Design review of a minibinder against a bacterial PadR N-terminal domain-containing transcription regulator

The target was a bacterial transcription regulator PadR N-terminal domain-containing protein.

Target sequence: MDINERSKFKHLTAFILVLLAEKNYSPREVKKSLLENFPGFTRDMSTVYRCLSSLEKEGLVTVDWYLPDGGAAKKIYSLTEKGWGALYEWKEDIVIRKRNFEVFLKKFENLLEGEK

Starting binder sequence: MIKDLEKLIKSSKKKYKKEKDKDARSRIKAIISKAKKLKKALKKKASSEKIIKAGYPALDALAMHYYVTGEKELGRYVNKVYNFIQKVKKAQ

Folding the sequences together gives this model.
């Protein structure tokens, strides 16, 4: 259970890791990809950036700084071997959570049928 | 670089006093704190390693606030600090 009551999107770390497994991204590109791929994503840029910084500190991602033609220097995040390990652990947790949600929804539907 | 950091700190303190949003205040405070540490390392004529070590946190704080706000002035400071760090690295 996420203790941040103002967030409507949980498990941000897992979803950032799976996106970085596909492609290297800047922080803005990570947020853009989250918005494009995951219904209900509502986290702001500060939260995304803080999560990425935490992943870097833990060694799950690495950073390269790059200066594009025209514009400000950018951080580009890449998944490390340790990051791949964490992603597989998250995959197992997500499988369990998905099954639990399916059970919840089935029980709820049975309640509605019983109330006919 | 010292003069750039002094301007950044001064303008950031002004913005901090007027800012009401808790998250924005935190990002501005981080800029001030990290810029002061980089400025201190420069004034002490610390080693290149120590200057670079202070430089990246300042760059991070600037970049974070820039990514959230899109303010062009912040982007210019990001580049000034980035380029300065690269210059120090090349002189090693």
């Amino acid at each position: 259970m996420d203790i941040n009551e103002r967030s409507k999107f949980k498990h941000l770390t897992a979803f950032i890791l799976v996106l970085l497994a596909e492609k290297n991204y800047s922080p803005r590109e990570v947020k853009k990809s989250l918005l494009e791929n995951f219904p209900g994503f509502t986290r702001d840029m500060s939260t995304v950036y803080r999560c990425l910084s935490s992943l870097e500190k833990e060694g799950l991602v690495t950073v390269d700084w790059y200066l594009p033609d025209g514009g400000a220097a950018k951080k580009i995040y890449s998944l490390t071997e340790k990051g791949w390990g964490a992603l597989y652990e998250w995959k197992e947790d997500i499988v369990i959570r998905k099954r639990n949600f399916e059970v919840f929804l089935k029980k709820f539907e049975n309640l509605l049928e019983g109330e006919k | 670089m010292i003069k750039d950091l002094e301007k950044l700190i001064k303008s950031s303190k002004k913005k901090y006093k007027k800012e009401k949003d808790k998250d924005a205040r935190s990002r501005i405070k981080a800029i001030i704190s990290k810029a002061k540490k980089l400025k201190k390392a420069l004034k002490k004529k610390a080693s290149s390693e120590k200057i670079i070590k202070a430089g990246y946190p300042a760059l991070d704080a600037l970049a974070m606030h820039y990514y959230v706000t899109g303010e062009k002035e912040l982007g210019r400071y990001v580049n000034k600090v980035y380029n300065f760090i690269q210059k120090v690295k090349k002189a090693q």

All structures were computed rather than measured, so every effect on binding should be read as a prediction.

1. With Leu59Val and Met64Val together in binder helix 3, predicted affinity was compromised. Leu59 had rested against target Trp65, and Met64 against target Ser46 and Tyr49, but the variant could not be placed reliably on the target. Short, branched valines may have lacked reach or suited the helix poorly, though neither could be blamed alone. The starting design remained the parent sequence.

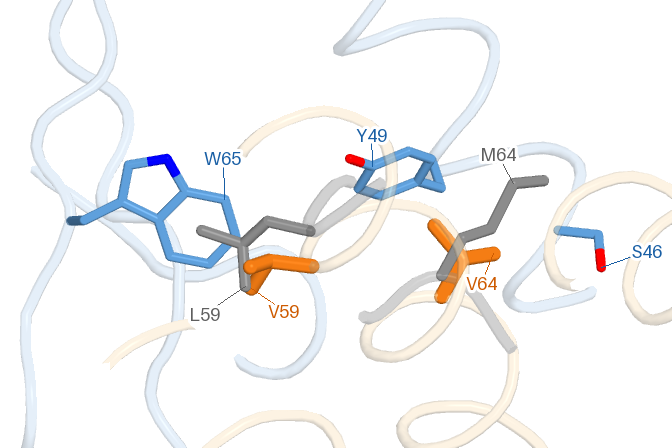
Met64Val and Leu59Val near target Ser46, Tyr49 and Trp65, with old side chains gray, new ones orange and target residues blue. Here and below, any dashes link polar atoms that lie close in one sampled model; only those that persist from model to model count as bonds in the text.

2. With Met64Tyr and Gly70Asp in place, the binder was predicted to bind better. Tyr64 lay against target Tyr49, giving up methionine's packing with Ser46. In the loop after helix 3, Asp70 formed a salt bridge with target Arg28 where glycine had made no lasting contact, and binder Tyr67 gained packing against target Lys75. This step did not separate the substitutions, and both entered the parent sequence.

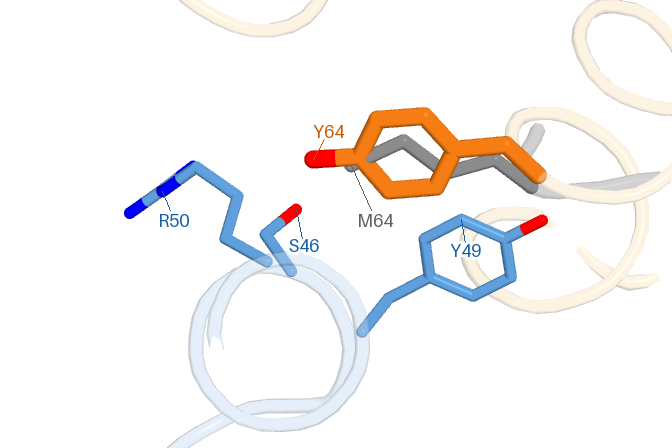
Met64Tyr beside target Ser46, Tyr49 and Arg50.

3. The Val78Tyr variant had much weaker modelled binding than the parent sequence and was dropped. In helix 4, Val78 had touched target Ala73. Tyrosine kept that contact, hydrogen-bonded to the Ala73 backbone and reached target Trp65. However, binder Tyr56 lost Trp65, and binder Asn79 lost its bond to the target Gly71 backbone, suggesting that the large ring displaced useful neighbours.

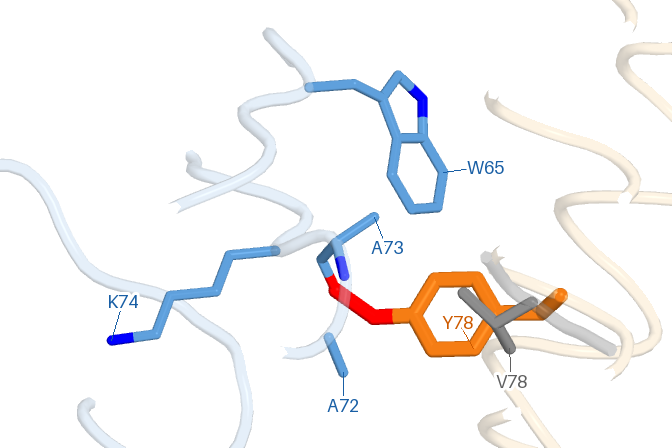
Val78Tyr with target Trp65, Ala72, Ala73 and Lys74.

4. The predicted effect of Arg27Asn, judged against the parent sequence, was a reduction in binding. Arg27 in helix 2 had hydrogen-bonded to target Ser46, whereas asparagine found no stable partner, perhaps for lack of length. Binder Asp23 also lost a salt bridge to target Arg50, and binder Tyr67 its packing against target Lys75. Arg27 stayed.

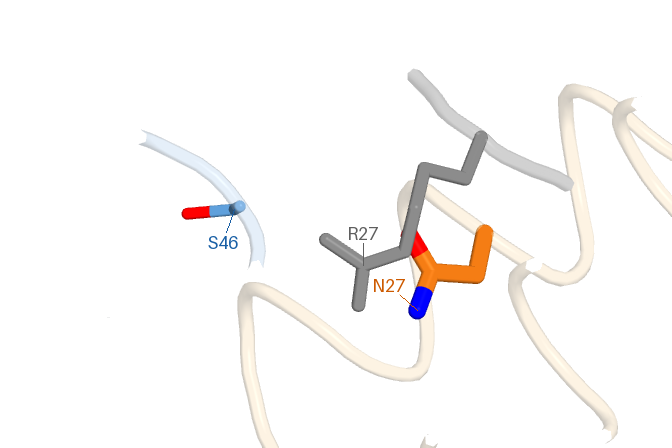
Arg27Asn near target Ser46.

5. Tyr67Ile read as a gain in predicted affinity. Isoleucine kept this helix 3 position against target Pro27, Arg28 and Tyr49 and added Met45, while giving up tyrosine's packing and backbone hydrogen bond with target Lys75. Elsewhere, binder Asp23, Tyr66 and Val68 lost contacts with target Arg50, Arg28 and Met45, respectively. A compact hydrophobic side chain may have fitted well enough to outweigh those losses. Ile67 was carried forward.

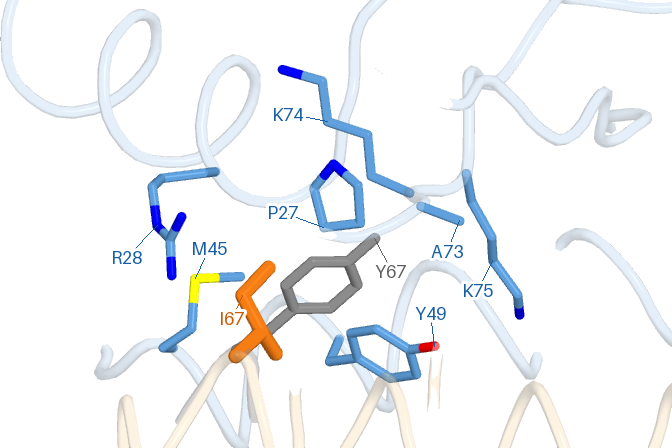
Tyr67Ile among target Pro27, Arg28, Met45, Tyr49, Ala73, Lys74 and Lys75.

6. Tyr64Phe improved modelled binding and joined the parent sequence. By this stage Tyr64 had been hydrogen-bonding to target Ser46 and Arg50 as well as leaning on Tyr49. Phenylalanine packed against all of them, and binder Asp23 gained a hydrogen bond to Ser46 and a salt bridge to Arg50, although binder Arg27 came near Arg50's like charge. Removing the hydroxyl possibly let the ring settle while freeing those polar partners for Asp23.

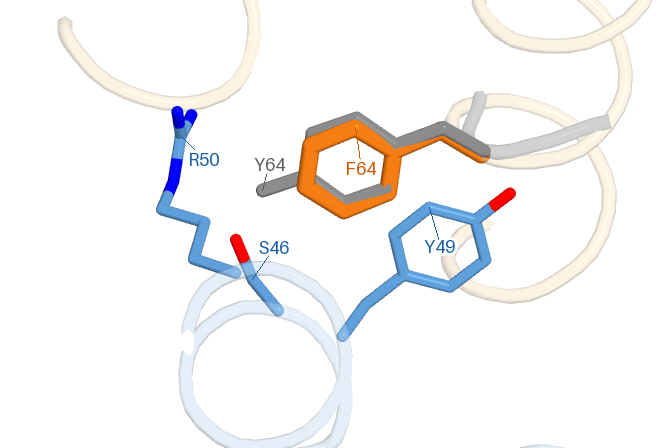
Tyr64Phe with target Ser46, Tyr49 and Arg50.

7. For Asp70Gly, predicted affinity was essentially unaltered. Restoring the loop glycine removed the salt bridge to target Arg28, which apparently contributed little, as is common for charge pairs exposed to water. This pointed to position 64 as the likelier source of the gain in step 2, though the surrounding sequence had since changed. Asp70 was retained.

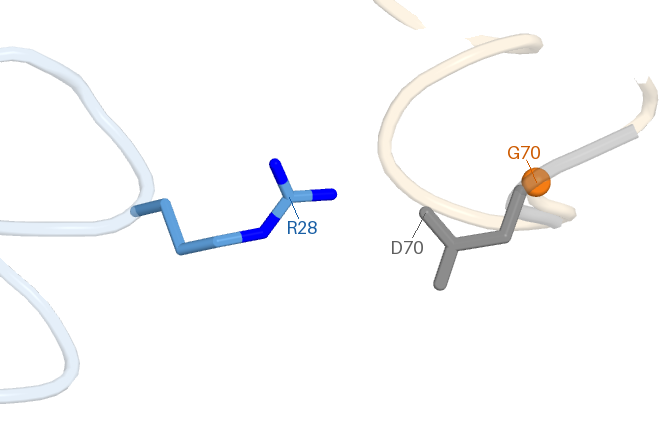
Asp70Gly near target Arg28.

8. With Lys90Ala in place, the binder was expected to bind about as well as before. Neither lysine nor alanine made a lasting target contact from this site near the end of helix 4, which probably explained the indifference. The parent sequence kept Lys90.

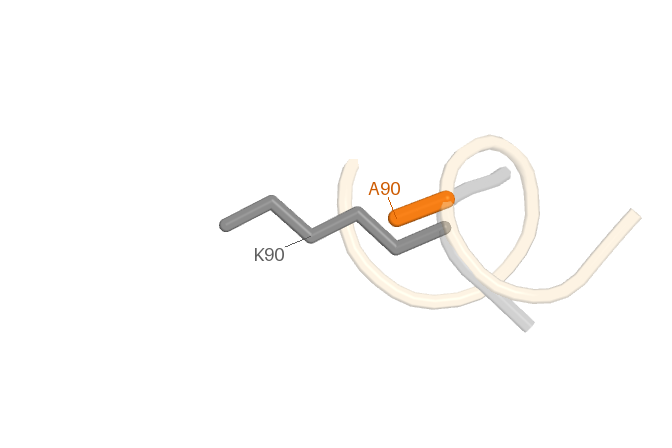
Lys90Ala, with no target residue close enough to be drawn.

9. The variant carrying Tyr56Ile and Tyr82Glu had far weaker predicted binding than the parent sequence. Tyr56 in helix 3 had lain against target Trp65, a contact isoleucine did not sustain. Tyr82 in helix 4 had covered target Trp65, Leu67 and Ala73, and glutamate lost Leu67 while placing a charge on this largely nonpolar surface. Binder Asp23 also lost its bond to target Ser46. Reduced aromatic cover was a plausible cause, but each substitution's share was unknown. Neither was kept.

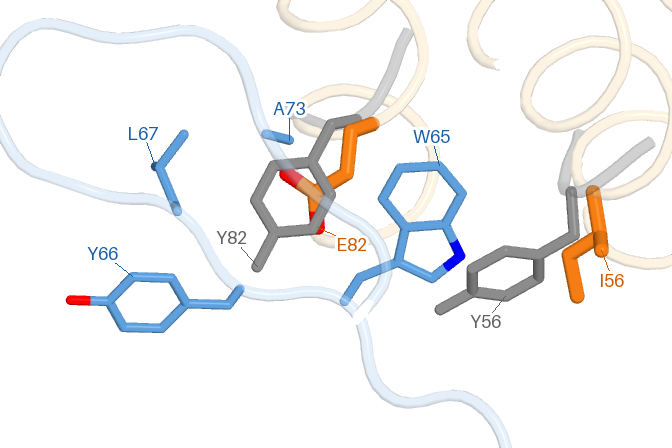
Tyr82Glu and Tyr56Ile with target Trp65, Tyr66, Leu67 and Ala73.

10. The computed effect of Asp70Phe on binding was roughly neutral. Phenylalanine lay against target Arg28 in place of the salt bridge, and binder Arg27 no longer sat close to target Arg50. The loop position seemed to accept a large ring as readily as a charge or no side chain, and the parent sequence stood.

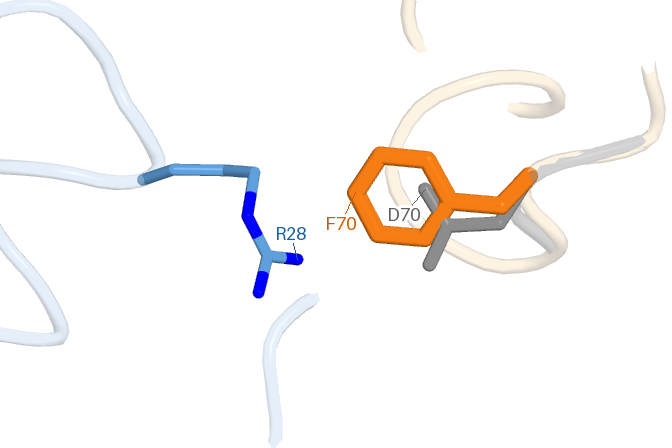
Asp70Phe beside target Arg28.

11. Phe64Asn came out as a large loss in predicted affinity. Where the ring had spanned target Ser46, Tyr49 and Arg50, asparagine kept only Tyr49 and added a hydrogen bond to target Lys75. Bonds from binder Asp23 to target Ser46 and from binder Asp60 to target Tyr49 disappeared. A small polar group apparently could not replace broad packing along this target helix, so Phe64 stayed.

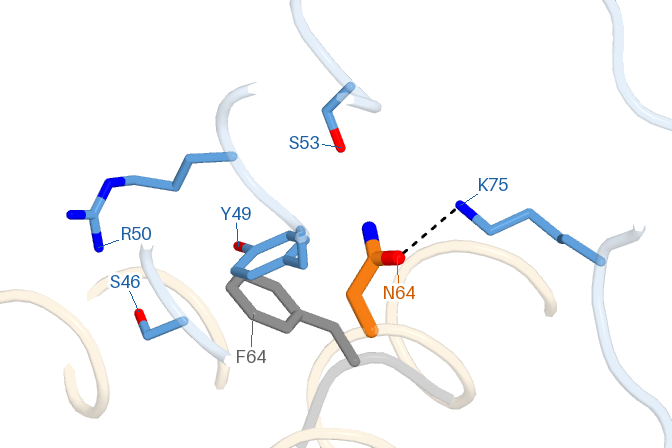
Phe64Asn with target Ser46, Tyr49, Arg50, Ser53 and Lys75.

12. Val68Phe together with Val78Gly impaired modelled binding, and neither was adopted. Phe68 in helix 3 touched target Met45 and Ser46 just as valine had, while Gly78 lost target Ala73. Binder Asn79 picked up target Leu67, but binder Asp23 lost target Ser46 and Arg50. Crowding at position 68, or lost packing and a looser helix from glycine, could each have been responsible.

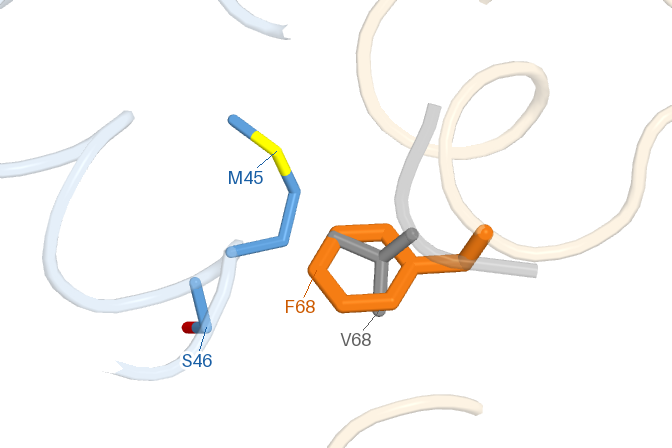
Val68Phe beside target Met45 and Ser46.

13. For Arg27Val, predicted affinity was severely compromised, and Arg27 was retained. In the parent sequence, arginine's only notable interaction was its closeness to the like charge of target Arg50, so removing it might have seemed harmless. Valine made no stable contact, and binder Asp23 lost its bond to target Ser46. Asp23 had also suffered in step 4, hinting at a supporting role for Arg27, but the contacts did not explain so large a loss.

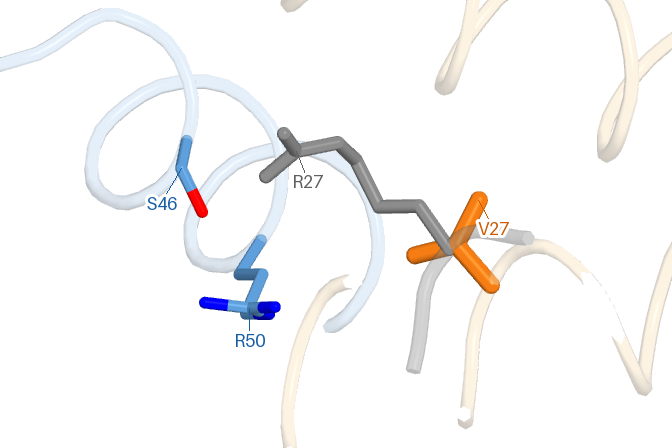
Arg27Val near target Ser46 and Arg50.

14. The effect of Asn79Phe, judged against the parent sequence, was a reduction in predicted binding. From helix 4, Asn79 had hydrogen-bonded to the backbone of target Gly71 and Ala73 and rested against Ala72. Phenylalanine exchanged all of this for contact with target Leu67. The target loop probably needed a polar partner for its backbone, which a hydrocarbon ring could not supply. Asn79 stayed.

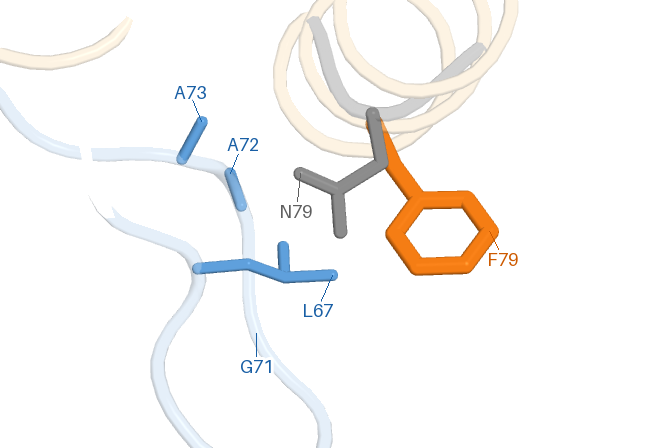
Asn79Phe with target Leu67, Gly71, Ala72 and Ala73.

15. Phe64Tyr with Val68Ile was predicted to bind more weakly than the parent sequence. Tyr64 kept target Ser46 and Tyr49 but lost Arg50, while Ile68 matched valine's contacts with target Met45 and Ser46. Binder Asp23 again lost its target partners. This agreed with the preference for phenylalanine in step 6, although extra bulk at position 68 may also have contributed. Both were dropped.

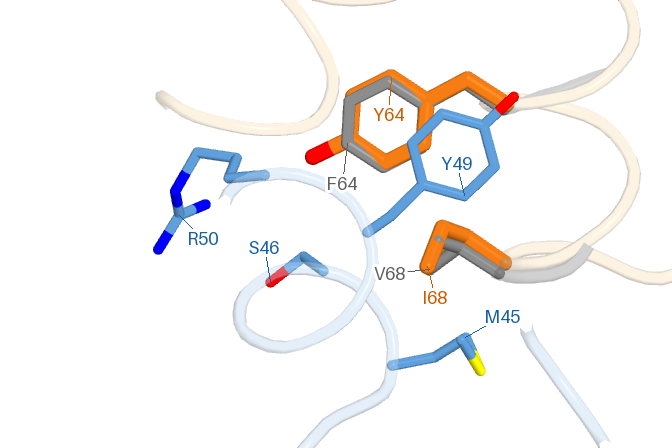
Phe64Tyr and Val68Ile with target Met45, Ser46, Tyr49 and Arg50.

16. Asp70Asn made no real difference to predicted affinity. The neutral amide hydrogen-bonded to target Arg28 in place of the salt bridge. As with glycine and phenylalanine, a negative charge appeared dispensable here, and the parent sequence was unchanged.

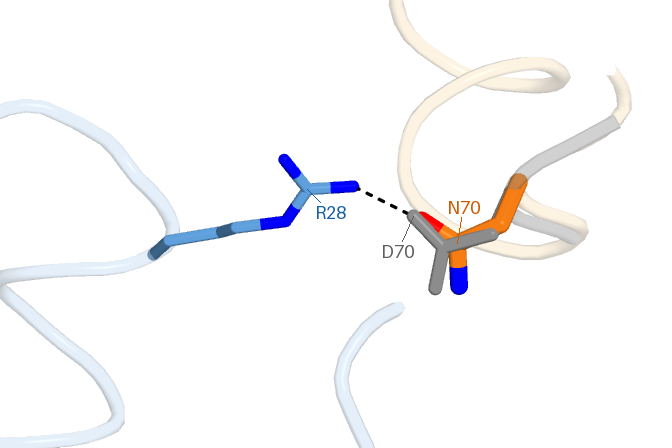
Asp70Asn near target Arg28.

17. Asp60Trp sharply impaired modelled binding and was not kept. Asp60 in helix 3 had hydrogen-bonded to target Tyr49 and lain against target Lys75, forming a salt bridge with it. The variant gave no dependable bound arrangement, so its contacts were unknown. Tryptophan likely both removed the charge pairing and overfilled the space.

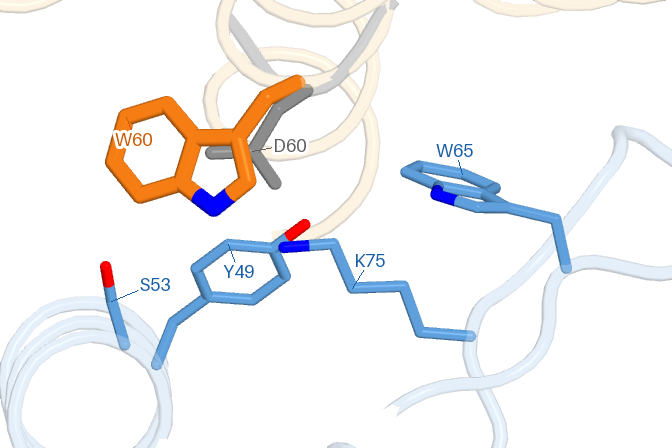
Asp60Trp with target Tyr49, Ser53, Trp65 and Lys75.

The best design was the parent sequence established in step 6, carrying Met64Phe, Tyr67Ile and Gly70Asp relative to the start. Its predicted binding was far better than that of the starting design, and its interface was modelled with confidence.

Final binder sequence: MIKDLEKLIKSSKKKYKKEKDKDARSRIKAIISKAKKLKKALKKKASSEKIIKAGYPALDALAFHYIVTDEKELGRYVNKVYNFIQKVKKAQ

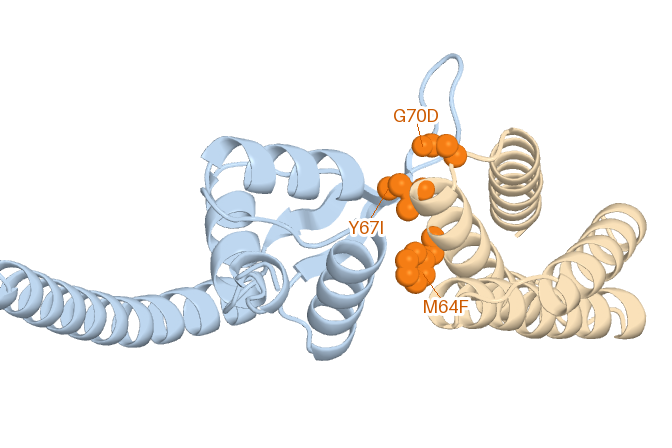
The whole final complex, with the target pale blue, the binder pale orange and side chains that differ from the start as orange spheres.

Overall, the predictions favored an interface carried by binder helices 3 and 4. The clearest gains came from a ring without a hydroxyl at position 64, across target Ser46, Tyr49 and Arg50, and a compact hydrophobic residue at 67, against target Pro27, Arg28, Met45 and Tyr49. They also favored keeping a small acid at 60 for target Lys75 and Tyr49, a small nonpolar residue at 78, and an amide at 79 for the target loop backbone. Binder Tyr56, Leu59 and Tyr82 around target Trp65 seemed worth preserving, as did binder Val68, although each was changed only alongside another substitution. In helix 2, the favored arrangement kept Arg27, with Asp23 engaging target Ser46 and Arg50.

Binder positions 70 and 90 tolerated everything tried. The predictions argued against large rings at 60, 78 or 79, a small polar residue at 64, shortening Arg27, and removing the tyrosines at 56 and 82 together.